# Minibinder design against a DUF4440 domain protein

The target was a DUF4440 domain-containing protein from Actinomycetota.

Target sequence: MNDTKQSAEDLAILAQLNNDYVHSDQFNDVQRFSEFLAEDFIVQTPGVTRNREEFLEYIAKPRPFKDLAVHDVNIRILSDVALIHARATYTMLDDGVHQEALYTDTYQKREGTWVCVAACAIAPGA

Starting binder: MTEASKKFIEALIIYNKGEILFNTAKQEGFSEESYEEMKSIRKEFLKTLKEFEKIVKKNGNENDKKLLAYGKYDYATMVFYEKLFEMFLEEQNQ

The predicted pose of the binder on its target:
Amino acid sequence: MNDTKQSAEDLAILAQLNNDYVHSDQFNDVQRFSEFLAEDFIVQTPGVTRNREEFLEYIAKPRPFKDLAVHDVNIRILSDVALIHARATYTMLDDGVHQEALYTDTYQKREGTWVCVAACAIAPGA
Amino acid sequence: MTEASKKFIEALIIYNKGEILFNTAKQEGFSEESYEEMKSIRKEFLKTLKEFEKIVKKNGNENDKKLLAYGKYDYATMVFYEKLFEMFLEEQNQ
């Protein structure tokens, strides 16, 4: 039984997936998203819910923000499910306003591979 | 993918709807309509959580029990949000 070694390896993979998600979101990397988003992926944000294909179409468009960064990353592995909690910061291109979001991304290990099955983002409380 | 983890994710997606609704109402204002929606989401979550609990009770391993515990914590959070929602709506309408 190698649960400690497997958990460390899973944490490293999930941390890299979080970095890839952030990079892909900022730089329109539709190809990378297509590799780790599950076929049944859903993303939930205020006023908008998108399935995988809707999200990939959205990501392909010019991003309305710059300087996307993530902070306070907390990864929890709960069996074949993992949750990534973090705080994102970015600057809107149209008005220069600095924005924040709190997000939770849900990963599931399917056939030995972690894939993103759900994402949820909200604005921090006022 | 186990049946338990599939049900957990179903519940989480419902939980996310509740969290988004509460956060949106805090920023934009509470209404009787959105309060009814919050109650509906909580009931939907509870129904899904009961189905999840049945799955874990039948065939759950130790990891499945951890997922169920997390789901129960999420439910408690939703009940708390519903009560805060009710409070904020009453204060807003004064």

All structures and effects described here were predicted, and none was measured.

## The edge around target Leu78 and the strand around target Gln44

The first variant changed the binder by Asn63Asp/Lys66Glu/Gly71Ser. Asn63 had rested against the target's Ser79, while Lys66 and Gly71 had no lasting target contact. Predicted binding was stronger, and this variant became the parent. Asp63 stayed on Ser79, Glu66 reached the target's Leu78, and Ser71 added no contact. Replacing a positive charge with a negative one near the target's Arg76 may have helped, though no change was tested alone.

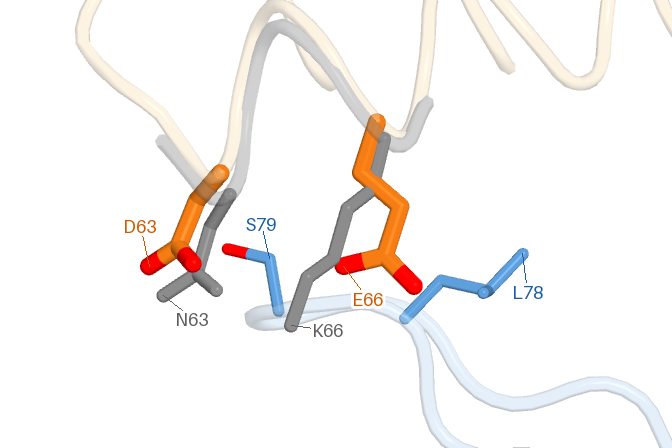
Asn63Asp and Lys66Glu beside Leu78 and Ser79, with old side chains gray, new ones orange and target residues blue. Here and below, any dashes link polar atoms that lie close in one sampled model; a bond that most other predictions lack is treated as absent in the text.

Thr2Ala/Phe8Tyr/Ile13Tyr/Glu66Asp replaced residues that grazed the target's Asp80 and packed against its Val81, Ile42 and Leu78, respectively. The result was a large predicted loss. Both tyrosines kept their predecessors' contacts, but Ala2 and Asp66 had none, and binder Met1 left the target's Gln108. Aspartate was probably too short to reach Leu78.

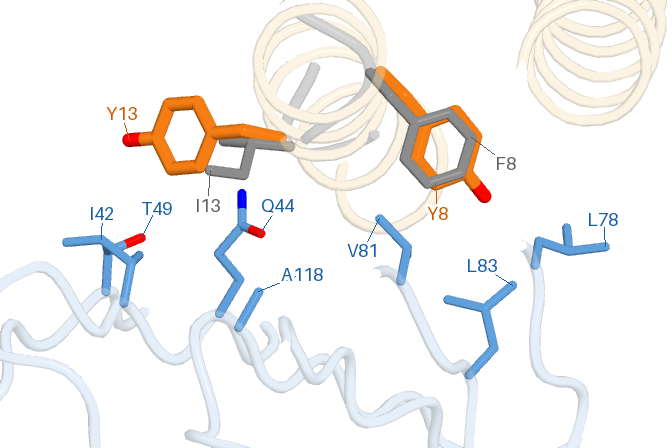
Ile13Tyr and Phe8Tyr near target Ile42, Gln44, Leu78 and Val81.

In Ile9Tyr/Ile13Pro/Leu67Ile, the old side chains had touched the target's Gln108 and Val117 (Ile9), Ile42 (Ile13) and Leu78 (Leu67). Predicted binding was much weaker, with no reliable placement of the binder. Proline lacks the amide hydrogen a helix needs, and may have distorted the backbone that hydrogen-bonded to target Gln44.

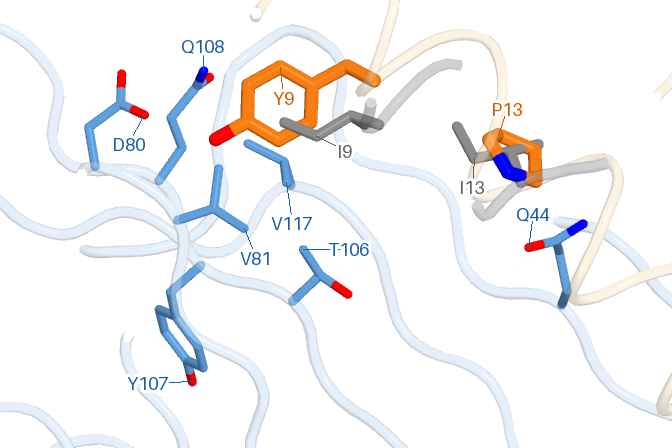
Ile9Tyr and Ile13Pro overlaid on the parent's pose, near target Gln44, Val81, Gln108 and Val117.

Asn16Phe/Asn23Val/Asp63Leu/Leu67Tyr replaced two asparagines that hydrogen-bonded to the target's Gln44 and Ala123 backbone, plus the residues on its Ser79 and Leu78. A large predicted loss followed. Tyr67 made new hydrogen bonds to the target's Asp80 and Leu78 backbone, but both asparagine bonds vanished, as did binder Ser5's bond to Asp80. Greasy side chains could not supply those polar partners, which probably outweighed the additions.

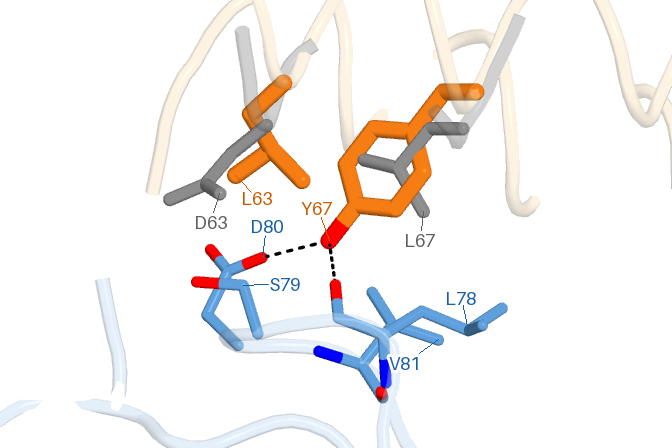
Leu67Tyr and Asp63Leu beside target Leu78, Ser79, Asp80 and Val81.

Met1Trp/Ile13Val/Asp63Thr/Tyr70Trp came next. Met1 had lain against the target's Gln108 and Arg110, Ile13 against Ile42, Asp63 against Ser79, and Tyr70 across Arg76, Leu78 and Leu83. Predicted binding weakened sharply. Every replacement kept the same partners, and only binder Glu66's contact with Leu78 disappeared, so the contacts explained little of the drop.

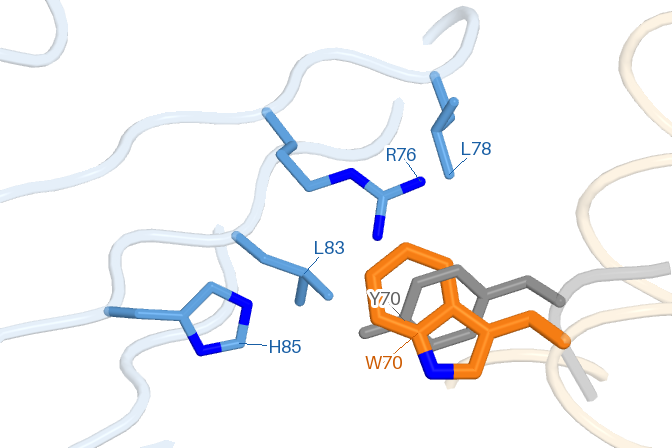
Tyr70Trp among target Arg76, Leu78, Leu83 and His85.

## The strand faces around target Val117, Cys120 and Leu83

Ile9Phe/Asn23Arg/Leu67Arg/Tyr70Phe altered the residues on the target's Val117, Ala123, Leu78 and Leu83, respectively. The predicted loss was large, and the complex could not be modelled with confidence. A ring may have crowded the Ile9 site, while Arg67 would have brought charge to a hydrophobic patch.

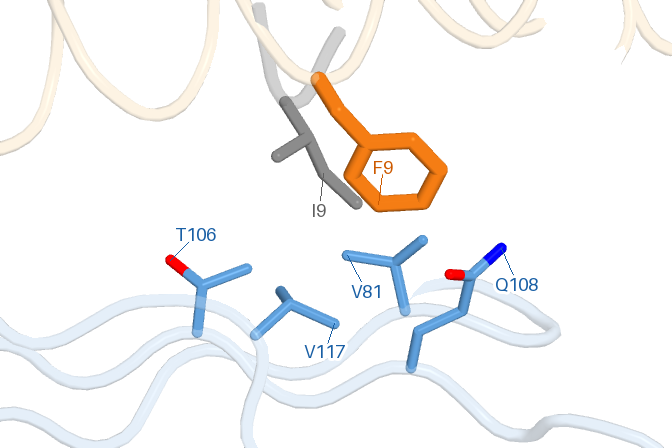
Ile9Phe near target Val81, Thr106, Gln108 and Val117.

Met1Trp/Asn16Trp/Ile20Phe put aromatic rings in place of Met1, by the target's Gln108, and of Asn16 and Ile20, which both touched its Gln44 and Cys120. Predicted binding fell steeply, leaving no dependable pose. Two large rings a helical turn apart may have held the helix away from the target's strands.

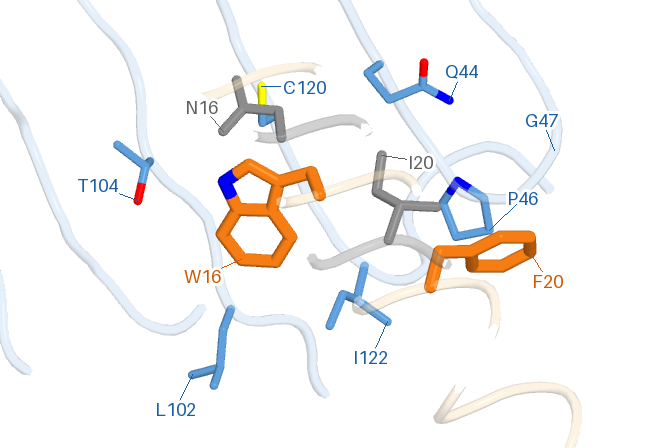
Ile20Phe and Asn16Trp near target Gln44, Pro46, Cys120 and Ile122.

Before Phe8Met/Ile13Tyr/Lys26Leu/Tyr70Lys, these positions had contacted the target's Val81, Ile42, Ala126 and the Arg76/Leu78/Leu83 patch, in that order. The variant showed a large predicted loss and an uncertain binding mode. Lysine would have removed a ring from the leucines and set a positive charge beside Arg76, one plausible cause.

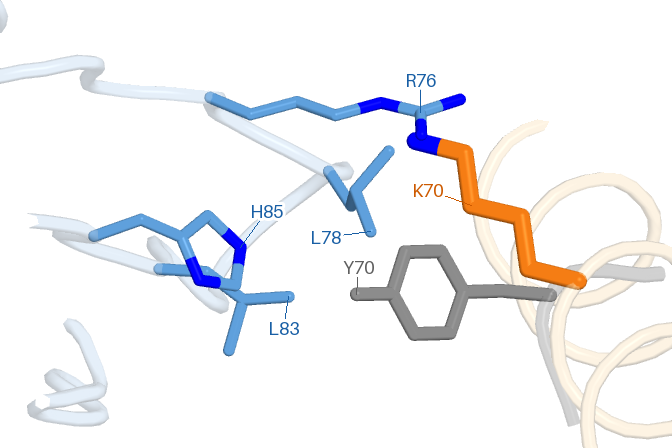
Tyr70Lys overlaid on the parent's pose, beside target Arg76, Leu78, Leu83 and His85.

Leu12Phe/Asn16Arg/Leu67Phe/Tyr70Lys replaced residues touching the target's Thr106, Gln44, Leu78 and Arg76, respectively. Predicted binding was far weaker, and the binder's position was unresolved. Besides the possible repulsion at Lys70, three enlarged side chains may have overfilled the interface.

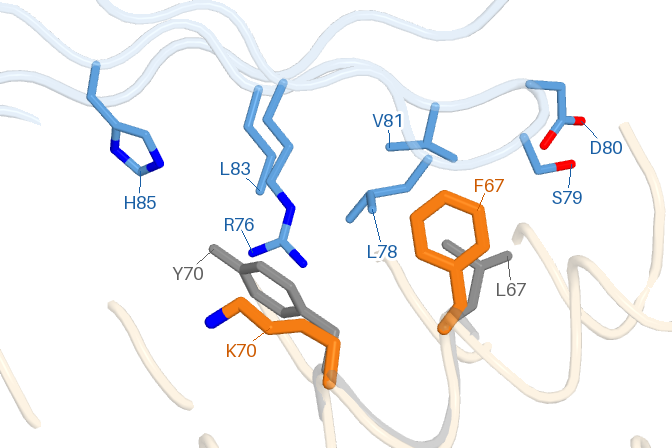
Leu67Phe and Tyr70Lys overlaid on the parent's pose, near target Arg76, Leu78, Val81 and Leu83.

In Thr24Phe/Glu66Arg/Leu67Phe, Thr24 had only brushed the target's Pro46, while Glu66 and Leu67 shared its Leu78. This gave a large predicted loss without a trustworthy pose. Charge reversal near target Arg76 and crowding at position 67 were both possible reasons.

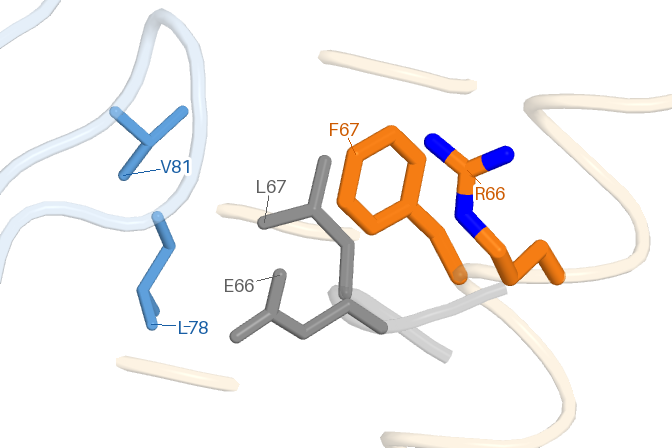
Leu67Phe and Glu66Arg beside target Leu78 and Val81.

## The target's C-terminal tail and the Arg76 patch

Met1Ser/Lys26Val/Gln27Lys/Leu67Met changed Met1, on the target's Gln108 and Arg110; Lys26, on Ala126; Gln27, loosely near Ala123 and Ala126; and Leu67, on Leu78. It brought a predicted gain and became the parent. Lys27 packed against Ala123 and hydrogen-bonded to the backbone of target Pro124. Ser1 and Val26 had no stable contacts and Met67 only light ones, but binder Phe8 and Ile13 picked up the target's Leu78 and Ala118. The new bond and this resettled packing may have outweighed the lost contacts, which included binder Ser5's bond to Gln108.

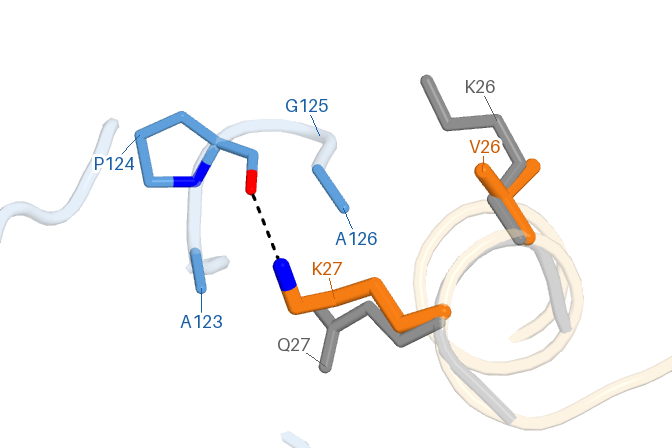
Gln27Lys and Lys26Val beside target Ala123, Pro124, Gly125 and Ala126.

In this parent, Ser5 hydrogen-bonded to the target's Asp80, Ile13 covered its Ile42 and Ala118, and Glu66 formed a salt bridge with its Arg76. Ser5Ala/Ile13Thr/Glu66Arg made predicted binding much weaker, and no convincing complex emerged. Each change probably removed something useful: a hydroxyl, hydrophobic surface and a complementary charge.

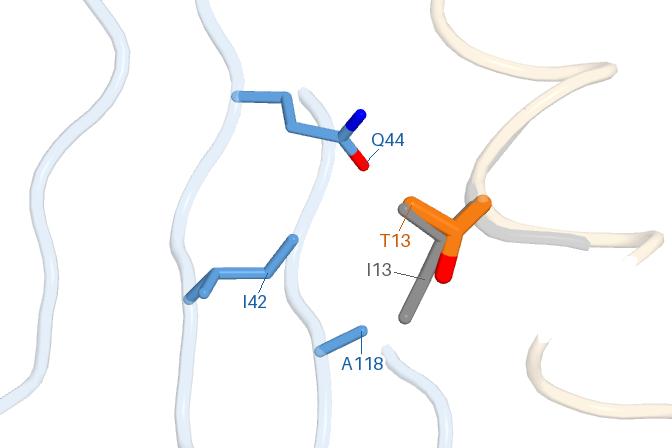
Ile13Thr overlaid on the parent's pose, near target Ile42, Gln44 and Ala118.

Leu12Met/Thr24Asp/Asp63Glu/Tyr70Glu changed two residues with light contacts, Leu12 by the target's Leu83 and Thr106 and Thr24 by its Pro46. Asp63 had touched its Ser79, and Tyr70 its Arg76, Leu78 and Leu83. The outcome was a predicted loss. Met12 packed against Leu83, Glu63 hydrogen-bonded to Ser79, and Glu70 formed a salt bridge with Arg76. However, position 70 left both leucines and binder Glu66 left Leu78, suggesting that the new polar bonds did not repay the lost packing.

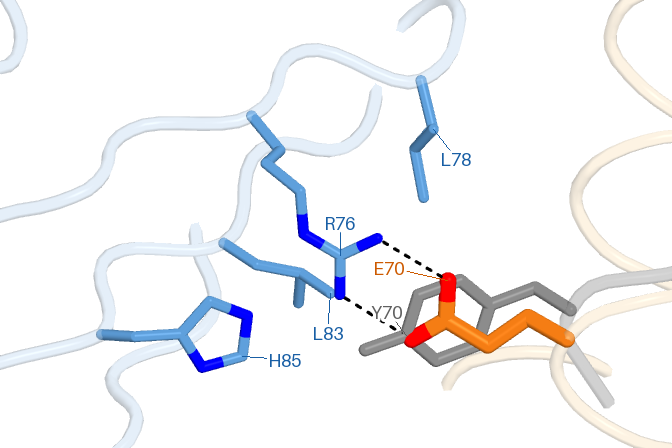
Tyr70Glu among target Arg76, Leu78, Leu83 and His85.

## The loop at target Pro46

Ile9Leu/Ile20Gln/Thr24Val/Lys27Phe replaced Ile9, on the target's Val81, Gln108 and Val117; Ile20, spanning Gln44 to Pro46, Cys120 and Ile122; Thr24, near Pro46; and Lys27, bonded to Pro124. Predicted binding dropped far below the parent's. Gln20 hydrogen-bonded to the target backbone at Gln44 and Ala121, and Val24 met Pro46. But Leu9 missed Val117, Phe27 lacked the Pro124 bond, and binder Ile13 lost Ala118 and its backbone bond to Gln44, hinting that the helix sat less snugly.

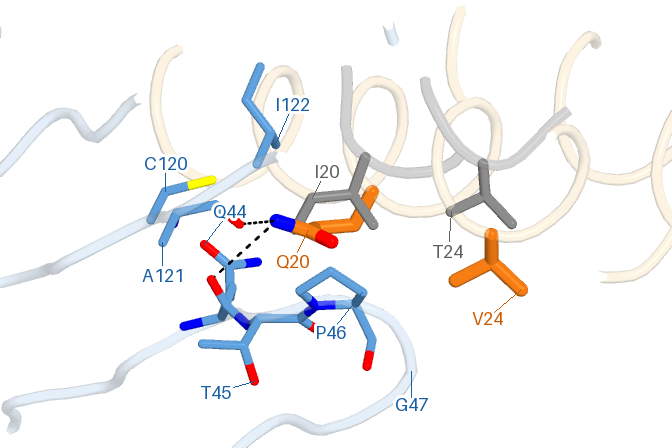
Ile20Gln and Thr24Val near target Gln44, Pro46, Cys120 and Ala121.

Leu12Ile/Ile20Val/Thr24Tyr/Ile55Ala revisited Ile20, between the target's Gln44 and Ile122, and Thr24, at the fringe of its Pro46. Leu12 had lightly touched its Leu83 and Thr106, and Ile55 had no persistent target contact. Predicted binding was stronger, making this the new parent. Tyr24 lay against target Pro46 and Gly47, while Val20 kept Gln44 to Pro46 but gave up Cys120 and Ile122. Binder Asn23 gained Pro46, Val26 reached Ala126, and Asp63 bonded to the Ser79 backbone. Aromatic rings pack well on proline, and the smaller valine may have let the helix settle, though neither change was isolated.

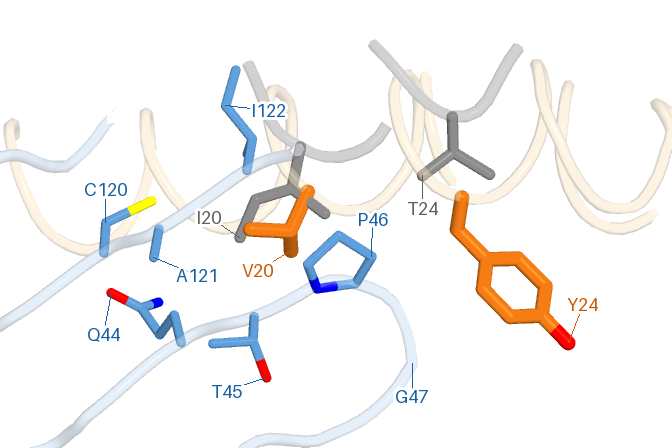
Ile20Val and Thr24Tyr near target Gln44, Thr45, Pro46 and Gly47.

Ile12Gln/Val20Phe/Val26Ile altered residues grazing the target's Leu83, packed along Gln44 to Pro46, and touching Ala126, respectively. There was a large predicted loss. Gln12 met Leu83 and Ile26 lost its contact. Phe20 touched only target Ile122, while binder Asn16 lost Gln44 and Asn23 lost Pro46, as though the ring had pried the helix off that strand.

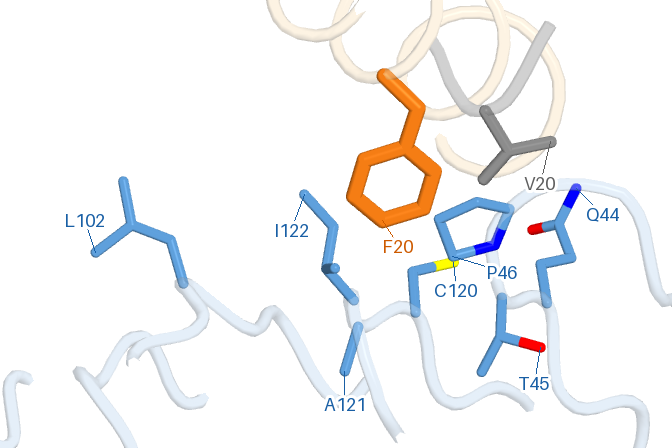
Val20Phe near target Gln44, Thr45, Pro46 and Ile122.

In Phe8Leu/Glu19Asp/Val20Phe/Asn23Leu, Phe8 had covered the target's Leu78 and Val81, Glu19 its Ile122 and Val20 its Pro46, while Asn23 bonded to its Ala123 backbone. Predicted binding was much weaker, with no credible pose. Phe20 was again a suspect, and leucine could not replace Asn23's hydrogen bond.

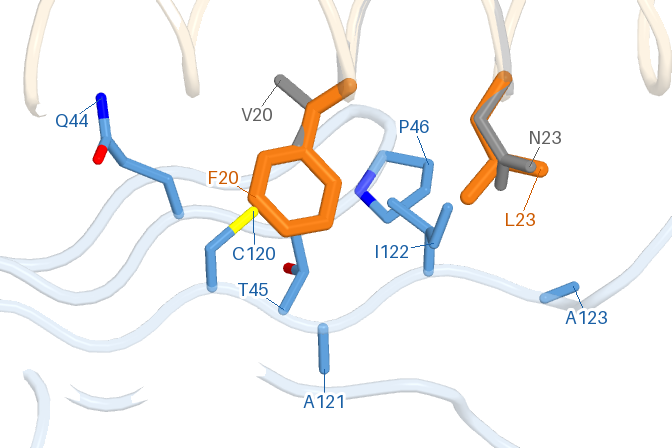
Val20Phe and Asn23Leu overlaid on the parent's pose, near target Pro46, Ile122 and Ala123.

Ile9Leu/Val20Asn/Asn23Gln/Asp63Thr changed the residues packed on the target's Val117 and Pro46 and those bonded to its Ala123 and Ser79 backbone. The predicted loss was large, and the binder could not be placed confidently. Polarity at position 20 and altered side-chain geometry at the other sites may all have contributed.

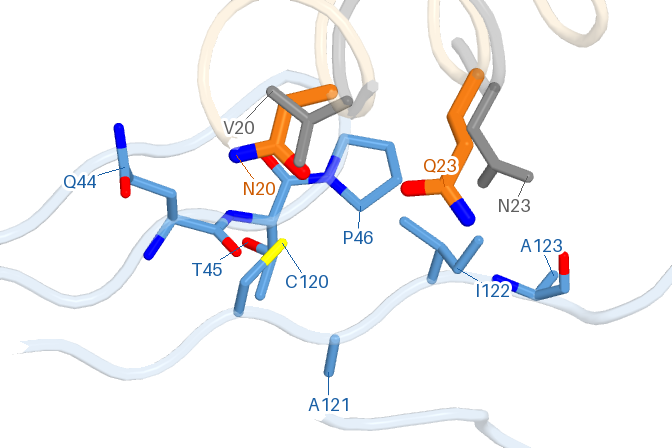
Asn23Gln and Val20Asn overlaid on the parent's pose, near target Gln44, Pro46, Ile122 and Ala123.

## The whole interface

The best design combined Asn63Asp/Lys66Glu/Gly71Ser, Met1Ser/Lys26Val/Gln27Lys/Leu67Met and Leu12Ile/Ile20Val/Thr24Tyr/Ile55Ala. Its interface was modelled confidently, and its predicted binding was far stronger than the starting binder's.

Final binder: STEASKKFIEAIIIYNKGEVLFNYAVKEGFSEESYEEMKSIRKEFLKTLKEFEKAVKKNGNEDDKEMLAYSKYDYATMVFYEKLFEMFLEEQNQ

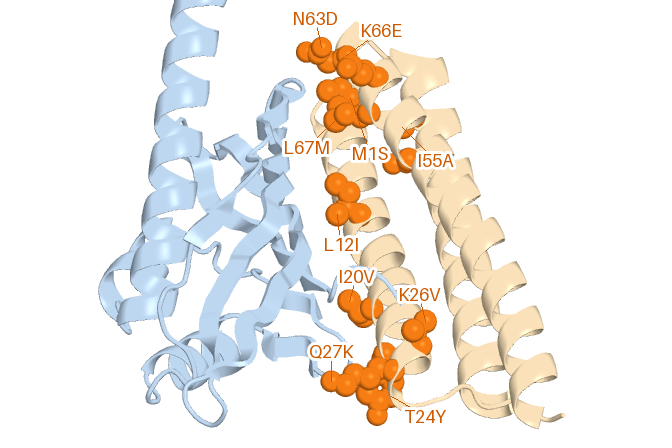
The final complex, with the target pale blue, the binder pale orange and side chains that differ from the start as orange spheres.

Because changes always came in groups, preferences at single positions remained inferences. Along the binder's first helix, the predictions favored Phe8 against the target's Leu78 and Val81, and isoleucines at 9 and 13 against its Val117 and Ile42. They favored a compact aliphatic residue at 20, paired with tyrosine at 24 over the target's Pro46. Short polar side chains supplied the hydrogen bonds: Ser5 to target Asp80, Asn16 to Gln44, and Asn23 to the Ala123 backbone.

On the third helix, the predictions favored Asp63 at the target's Ser79, Glu66 reaching its Arg76 and Leu78, methionine or leucine at 67, and Tyr70 on its Leu83. They disfavored variants with rings at binder positions 9, 13, 16, 20 or 67, polar residues at 20, or positive charge at 66 or 70. Extra hydrogen bonds and salt bridges brought no predicted gain when they came at the expense of the close packing along the target's strands.